The target is a ketopantoate reductase N-terminal domain-containing protein from Pseudomonadota.

Target sequence: MSKKIAVLGAGAIGSMISADLTEAGLDVTVIDQWPAQVEAMKANGLHIQFRDAELRIKARALHLCELASSNLMFDIVFLAVKGNDHRWLTEFIKPYLKSDGVLVGTQNGMNDDSIASIIGRERTIGCSMELSGEIFTPGLVQRNTSRSHT

Starting minibinder sequence: GLPMLFLSEPPGAEEIEDPDAEPADPRVFPYNLIVVLPNDIVDYRTRTYREFLRQALRVYRESGLSLDEFKSLAAQRNARRLFRDLRAAQ

Structure prediction before any mutation:
Amino acid sequence: MSKKIAVLGAGAIGSMISADLTEAGLDVTVIDQWPAQVEAMKANGLHIQFRDAELRIKARALHLCELASSNLMFDIVFLAVKGNDHRWLTEFIKPYLKSDGVLVGTQNGMNDDSIASIIGRERTIGCSMELSGEIFTPGLVQRNTSRSHT
Amino acid sequence: GLPMLFLSEPPGAEEIEDPDAEPADPRVFPYNLIVVLPNDIVDYRTRTYREFLRQALRVYRESGLSLDEFKSLAAQRNARRLFRDLRAAQ
């Protein structure tokens, strides 16, 4: 069965997660508040530059305000936002999370209790993401690591 | 591509003495393994540490990776009990 996946946040972490999931052939929607990044993704997709490789993918990218008219509901949401934004963005995405869906925290588990207070412990998955990368230009992620699959 | 892995081991998992212990609430799954595969993403939600370890071991063996490589794909590097138990079972 094909699952609907959201990545909420298109900073370096969210972009890298989105690219890997899209490369796997999954149905991914990226949602972010940073206008230049969303527009770059809509126009040219994501470009991930590794030390020894590159990856170019195109995922559906939406501004926050576009989600309400999309009719999308998600099985899995990756929350890839900064700590100051995690509570309000969890509240924001909650109506779009299916009743049996899960939200995956990506900030070393630091926010898991806060997320669980909003959507319930049973739908919260904590994880530590050890991905390294930077965005200096919208739409391009610079990584100084090898790609895990070659 | 290679699998991506998201592992959920609750705080205090190292203190759990009974790997077959289940939470009282039937809707709670304290251990999760999410595996990203080509064209698929699978969520193995389990209620006991033993079942969680069984699923993780199966995925690890099917991956063909060394334990260090498998650990590098896992999102939760601080799952110390799991990686210790996987090392012991290889």

All structures and binding outcomes here are computed predictions, not experimental measurements.

## Variant 1: Asn39→Tyr/Asp40→Met

The binder's loop residue Asn39 makes a backbone-to-backbone hydrogen bond with target Ala24, while Asp40, on binder strand 3, grazes target Leu26. How does Asn39→Tyr/Asp40→Met compare in affinity with the starting design, our baseline?

Prediction: It falls short, and the baseline stays. The model cannot place this variant reliably, so neither mutation can be singled out.

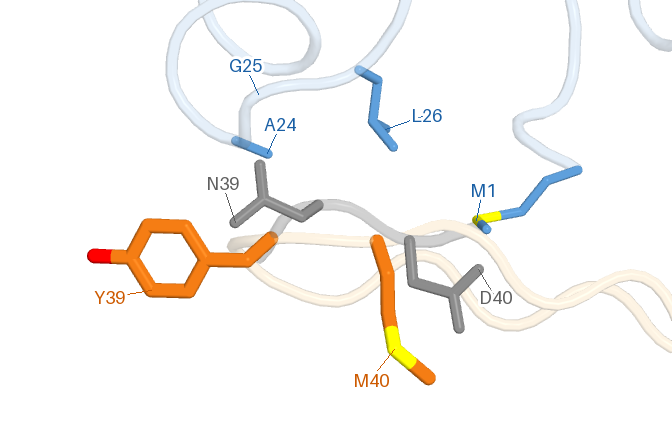
Asn39→Tyr/Asp40→Met, with old side chains in gray, new ones in orange, and target Met1, Ala24, Gly25 and Leu26 in blue. Only one of the repeated predictions is pictured each time, with dashes for its possible hydrogen bonds; the discussion ignores those that don't recur across predictions.

## Variant 2: Leu7→Met/Arg45→Gln

Leu7, on binder strand 1, brushes target Gly126. Arg45, on binder strand 3, lightly contacts target Asp100, Val102 and Glu122. Does Leu7→Met/Arg45→Gln improve recognition of the target?

Prediction: No, recognition worsens greatly, and both mutations are discarded. No dependable binding arrangement emerges. Losing a positive charge near acidic target residues may matter, but the faint original contacts explain little.

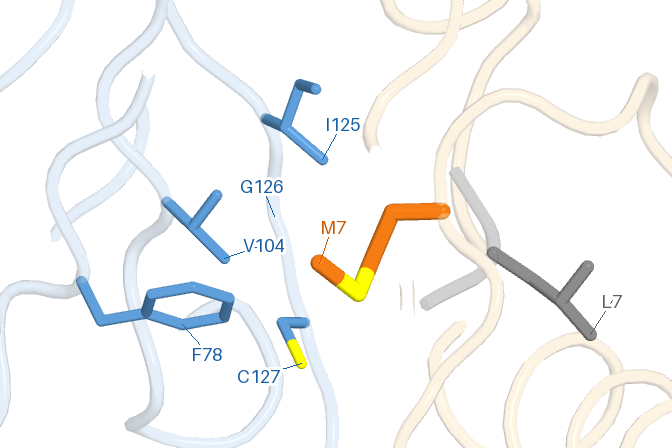
Leu7→Met, shown with target Phe78, Val104, Ile125, Gly126 and Cys127.

## Variant 3: Met4→Lys

Met4, on binder strand 1, rests against target Asp20. Is Met4→Lys at least as good as the baseline?

Prediction: Yes, it surpasses the baseline and replaces it. The lysine still lies against target Asp20, whose negative charge probably suits it. Elsewhere, binder Ser8 and Arg45 gain hydrogen bonds to the target backbone at Gly126 and Glu122, respectively. Binder Val28 meets target Arg121, while binder Ile34 leaves target Ile125.

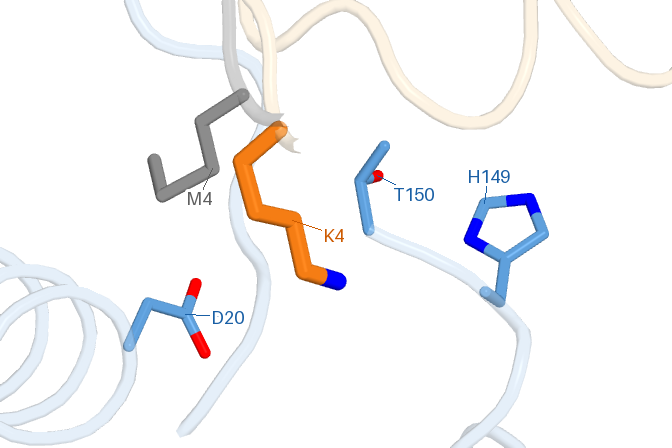
Met4→Lys, shown with target Asp20, His149 and Thr150.

## Variant 4: Asp43→Leu

Asp43, on binder strand 3, only just reaches target Val102 and Ile125. How does the affinity of Asp43→Leu compare with the baseline's?

Prediction: It outperforms the baseline and is carried forward. Leucine nestles against both residues, suggesting that this hydrophobic patch prefers a nonpolar neighbor to a carboxylate, which is costly to remove from water. Binder Lys4, Ile34 and Arg45 also gain contacts with target Thr150, Val104 and Ile125, respectively.

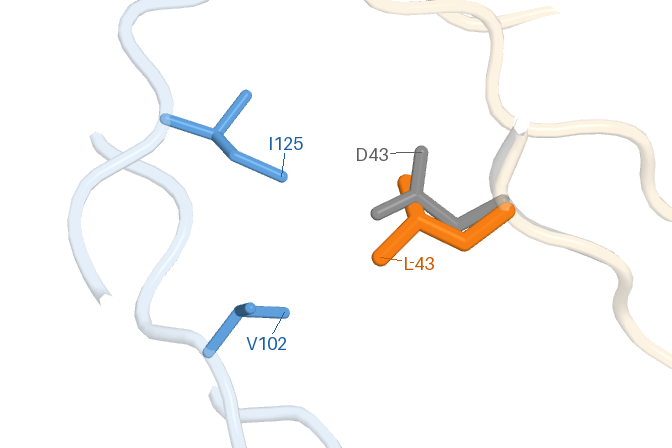
Asp43→Leu, shown with target Val102 and Ile125.

## Variant 5: Pro38→Ile/Ala74→Asp

Binder loop residues Pro38 and Ala74 skim target Ala24 and Thr150, respectively. Does Pro38→Ile/Ala74→Asp confer better recognition?

Prediction: No, recognition is far worse, and the baseline stands. The model finds no convincing complex. Proline restricts backbone motion, so its loss might loosen the loop, but the added charge could also be responsible.

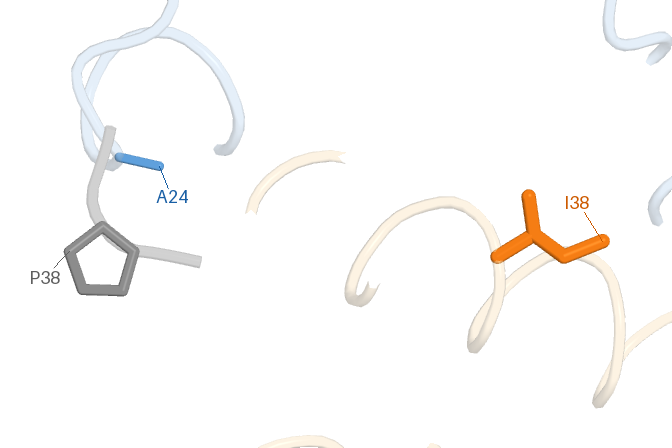
Pro38→Ile near target Ala24, with the variant overlaid on the earlier design's pose.

## Variant 6: Pro38→Val/Arg45→Glu

Binder Pro38 grazes target Ala24. Binder Arg45 now hydrogen-bonds to the target backbone at Glu122 and Thr124 and leans on target Ile125. Does Pro38→Val/Arg45→Glu clear the bar set by the baseline?

Prediction: No, it falls far short and is dropped. Its position on the target is uncertain. Glutamate cannot donate arginine's hydrogen bonds and may repel target Glu122, though losing the proline could contribute too.

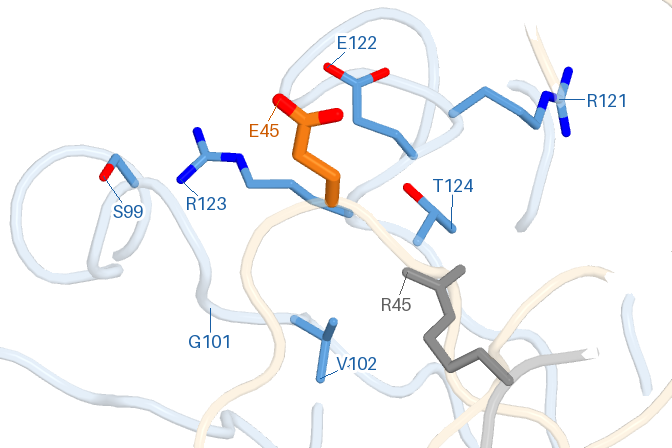
Arg45→Glu overlaid on the earlier design's pose, with target residues including Val102, Glu122 and Thr124.

## Variant 7: Gln76→Ser

Gln76, in a binder loop, hydrogen-bonds to target Ser128. Where does Gln76→Ser stand against the baseline in affinity?

Prediction: It matches closely, and the baseline is kept. The shorter serine only brushes target Ser128 and Glu130. The lost hydrogen bond therefore seems to be worth little, perhaps because water can satisfy the same groups.

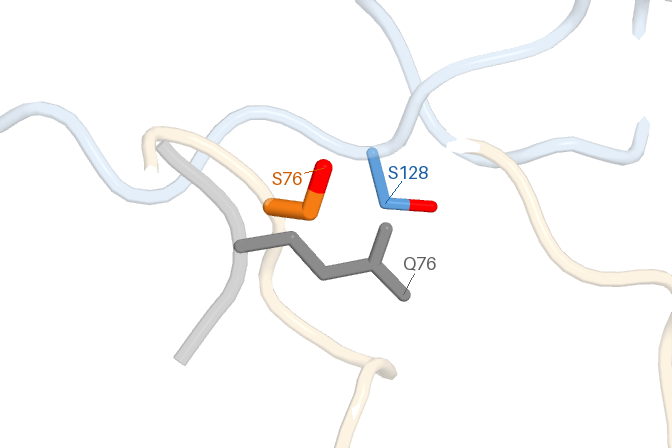
Gln76→Ser, shown with target Ser128.

## Variant 8: Leu7→His

Binder Leu7 makes glancing contact with target Gly126, Cys127 and Ser128. Does Leu7→His improve recognition?

Prediction: No, recognition worsens, so leucine stays. Histidine retains only a faint contact with target Cys127. Such marginal contacts hardly explain the loss; leucine may support the binder's own strand better than a polar ring does.

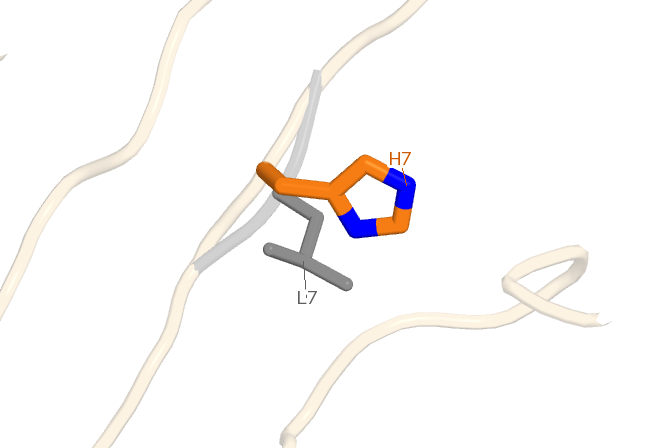
Leu7→His, with no target residue close enough to be drawn.

## Variant 9: Ala74→Arg

The binder's loop residue Ala74 sits just within reach of target Thr150. Is Ala74→Arg at least a match for the baseline?

Prediction: No, it falls short and is set aside. Arginine finds no lasting partner, and the interface shifts. Binder Leu7 gains a backbone hydrogen bond with target Ser128, and binder Ile41 meets target Phe78. However, binder Lys4, Phe6 and Leu43 lose their respective contacts with target Thr150, Phe78 and Val102, and binder Glu9 approaches the like-charged target Glu130. These costs may outweigh the gains.

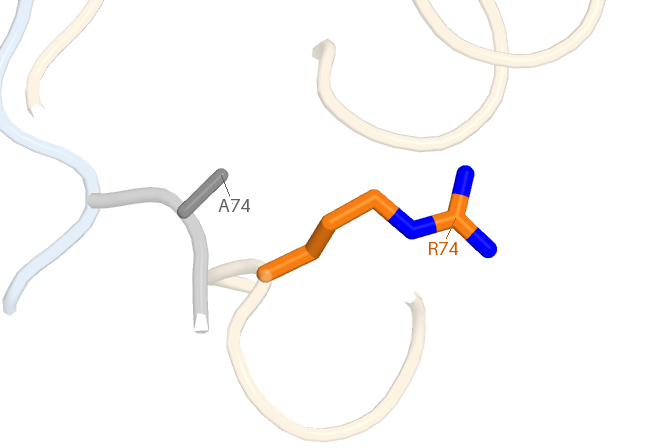
Ala74→Arg, with the old binder overlaid on the new pose and no target residue near enough to draw.

## Variant 10: Arg45→Lys/Gln76→Glu

Binder Arg45 hydrogen-bonds to the backbone of target Glu122 and Thr124, and binder Gln76 bonds to target Ser128. How does Arg45→Lys/Gln76→Glu compare with the baseline in affinity?

Prediction: It is weaker and is not kept. Lysine preserves the bond to target Glu122 and contact with Ile125 but loses the Thr124 bond. Glutamate touches target Ser128 without bonding, and binder Ile41 gains target Phe78. Since the glutamine's bond seemed dispensable earlier, losing arginine's forked hydrogen-bond donor is a plausible cause, although the new negative charge could also hurt.

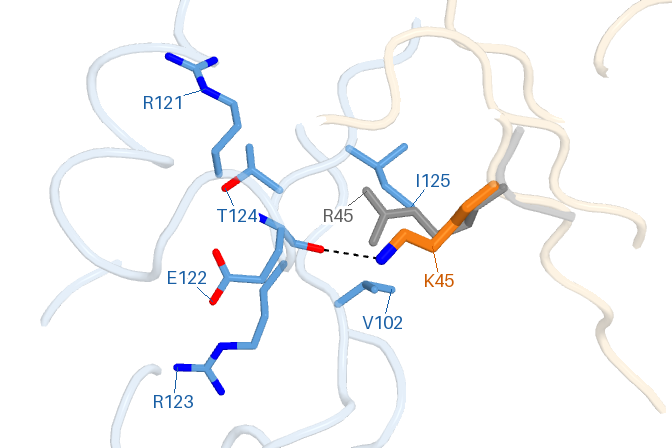
Arg45→Lys, shown with target Val102 and Arg121 through Ile125.

## Variant 11: Leu43→Met/Asn78→His

Binder Leu43 sits against target Val102 and Ile125, and the binder's loop residue Asn78 hydrogen-bonds to target Glu130. Does Leu43→Met/Asn78→His improve recognition?

Prediction: No; recognition is essentially unaffected, and the baseline remains. Methionine keeps only target Val102, while histidine skims target Ser128 and Glu130. Binder Lys4 and Ile34 lose target Thr150 and Val104, respectively. Methionine's nonpolar character may help make the pair tolerable.

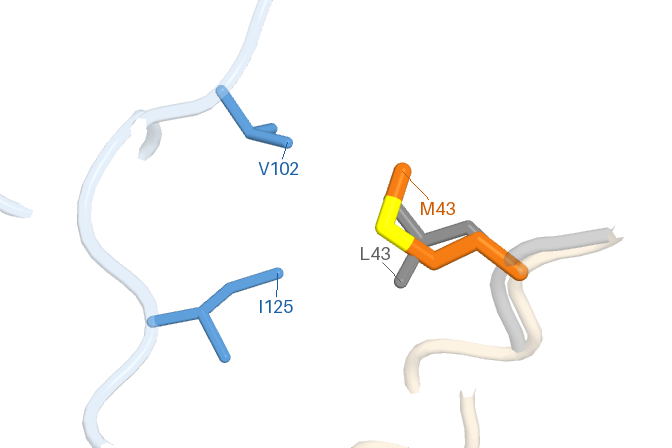
Leu43→Met, shown with target Val102 and Ile125.

## Variant 12: Arg45→Ala/Arg77→Met

Binder Arg45 engages target Glu122, Thr124 and Ile125. Arg77, in a binder loop, makes a backbone hydrogen bond to target Glu130 and also bonds to target His149 and Thr150. Does Arg45→Ala/Arg77→Met meet the baseline's standard?

Prediction: No, it misses by a wide margin and is discarded. No reliable complex is found. Removing both arginines' charges and side-chain hydrogen bonds probably costs too much, but their shares cannot be separated.

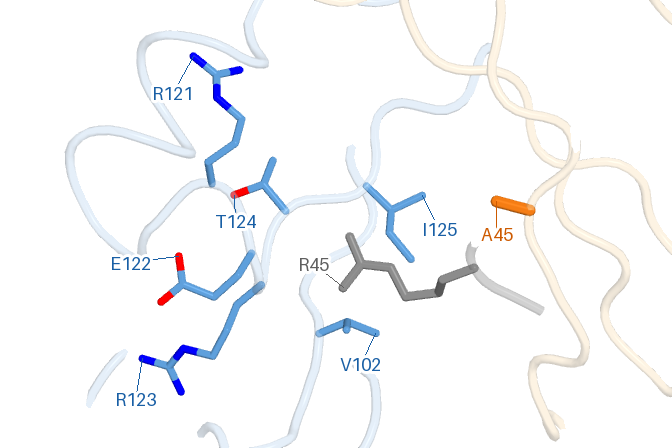
Arg45→Ala overlaid on the earlier design's pose, with target Val102 and Arg121 through Ile125.

## Variant 13: Val28→Gln/Leu43→Tyr

The binder's loop residue Val28 rests on target Arg121, and binder Leu43 on target Val102 and Ile125. How does Val28→Gln/Leu43→Tyr fare against the baseline in affinity?

Prediction: It falls short, leaving the baseline unchanged. Both positions keep their partners, and tyrosine adds target Ile76. Other new contacts include a salt bridge from binder Asp25 to target Arg121, but binder Lys4, Phe6 and Ile41 lose target Thr150, Phe78 and Lys3, respectively. The bulky ring may displace its neighbors, though the glutamine could share responsibility.

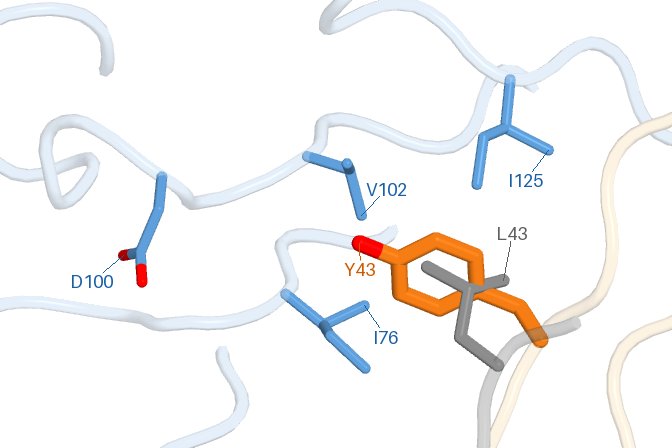
Leu43→Tyr, shown with target Ile76, Asp100, Val102 and Ile125.

## Variant 14: Pro3→Val/Leu43→Val

Pro3, on binder strand 1, has no consistent target partner, while binder Leu43 contacts target Val102 and Ile125. Does Pro3→Val/Leu43→Val confer better recognition?

Prediction: Yes, recognition improves, and this becomes the baseline. Binder Val3 settles against target Ala24, and binder Val43 switches to target Ile76. Binder Ile41 gains target Phe78, while binder Lys4 loses its close packing with target Asp20. Valine's branched side chain favors strands and suits nonpolar partners, so either mutation, or both, could explain the gain.

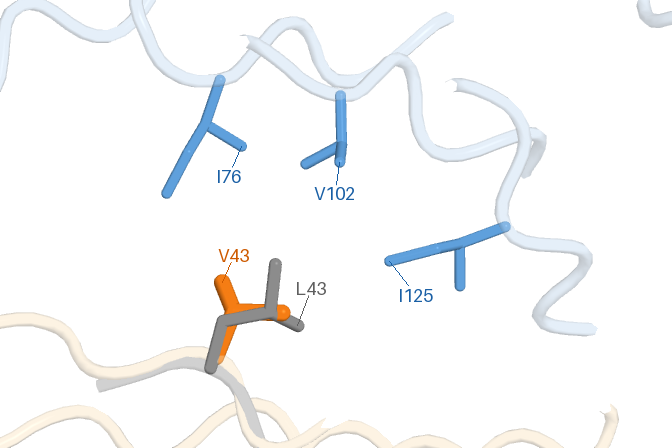
Leu43→Val, shown with target Ile76, Val102 and Ile125.

## Variant 15: Leu73→Ile

Leu73, on binder helix 2, lightly touches target Thr150. Is Leu73→Ile at least as good as the baseline?

Prediction: Yes, it roughly matches it, but is not carried forward. Isoleucine makes the same slight contact, and binder Ile34 gains target Phe78. This peripheral position seems to accept either side chain.

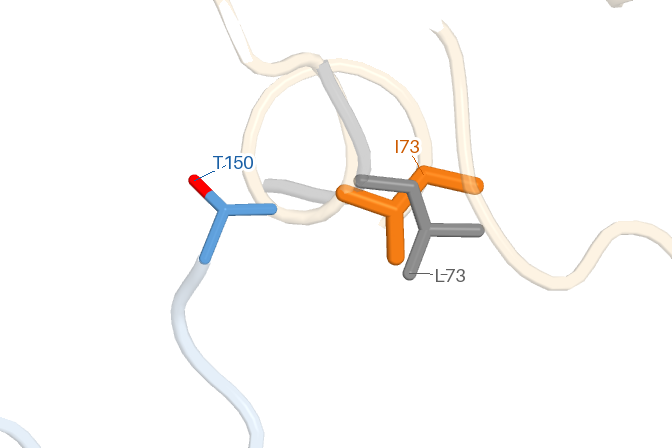
Leu73→Ile, shown with target Thr150.

## Variant 16: Asn32→Asp/Arg45→Glu

Asn32, on binder strand 2, lies against target Ile125. So does binder Arg45, which also bonds to the backbone of target Glu122 and Thr124. How does Asn32→Asp/Arg45→Glu compare with the baseline in affinity?

Prediction: It is far weaker and is dropped. Both new residues still contact target Ile125, joined by binder Ile34, but the arginine's hydrogen bonds vanish. That loss, together with negative charges beside a hydrophobic residue, is a likely explanation.

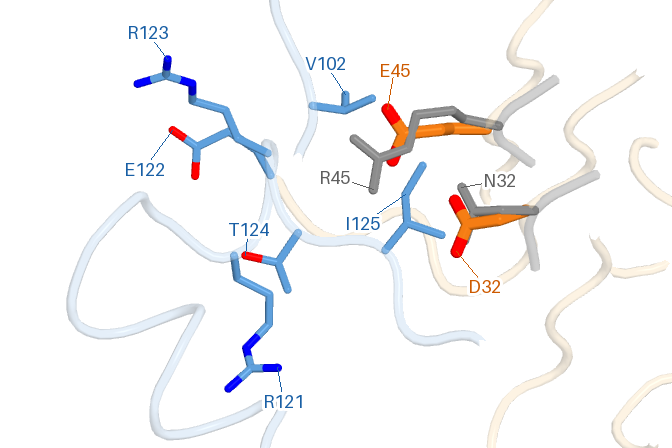
Asn32→Asp/Arg45→Glu, shown with target Val102 and Arg121 through Ile125.

## What the predictions favor

The best design carries Pro3→Val/Met4→Lys/Asp43→Val. It is predicted to bind far better than the starting design, and its interface is modelled with confidence.

Final sequence: GLVKLFLSEPPGAEEIEDPDAEPADPRVFPYNLIVVLPNDIVVYRTRTYREFLRQALRVYRESGLSLDEFKSLAAQRNARRLFRDLRAAQ

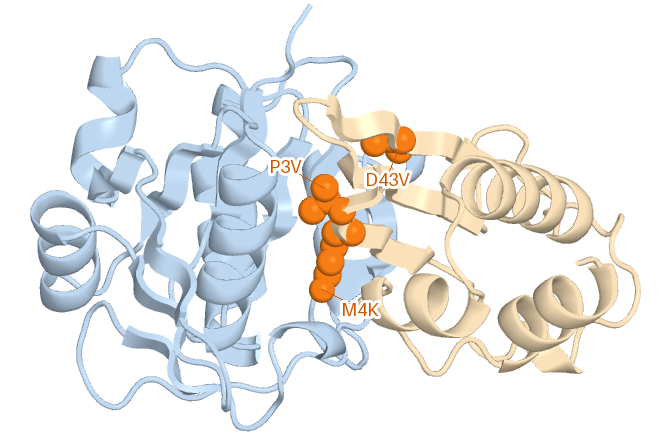
The final complex, with the target in pale blue, the binder in pale orange, and side chains that differ from the start as orange spheres.

The predictions favor nonpolar side chains where the binder's strands cover the target's hydrophobic surface. Binder Phe6 meets target Ile17, Phe78, Cys127 and Met129, while binder Ile41 meets target Lys3, Ile5, Leu26, Ile76 and Phe78. Binder Ile34 and Val36 extend this face, though these roles all rest on modelled contacts alone. At binder position 43, leucine beats aspartate, and valine does better still when paired with Val3.

Around that face, the predictions favor binder Lys4, which forms a salt bridge with target Asp20 in the final model, and binder Arg45, which bonds to the target backbone at Glu122 and Thr124. Every variant replacing this arginine fares worse, although each carries a second mutation. Further hydrogen bonds join binder Ser8 to target Gly126, binder Asn39 to target Ala24, and binder Ala75, Arg77 and Asn78 to target Glu130.

On the binder, the predictions tolerate isoleucine at 73 and serine at 76 but disfavor histidine at 7 and arginine at 74. Less conclusively, because the mutations come in pairs, they advise against disturbing positions 38 to 40, placing tyrosine at 43 or, especially, putting an acidic residue at 45.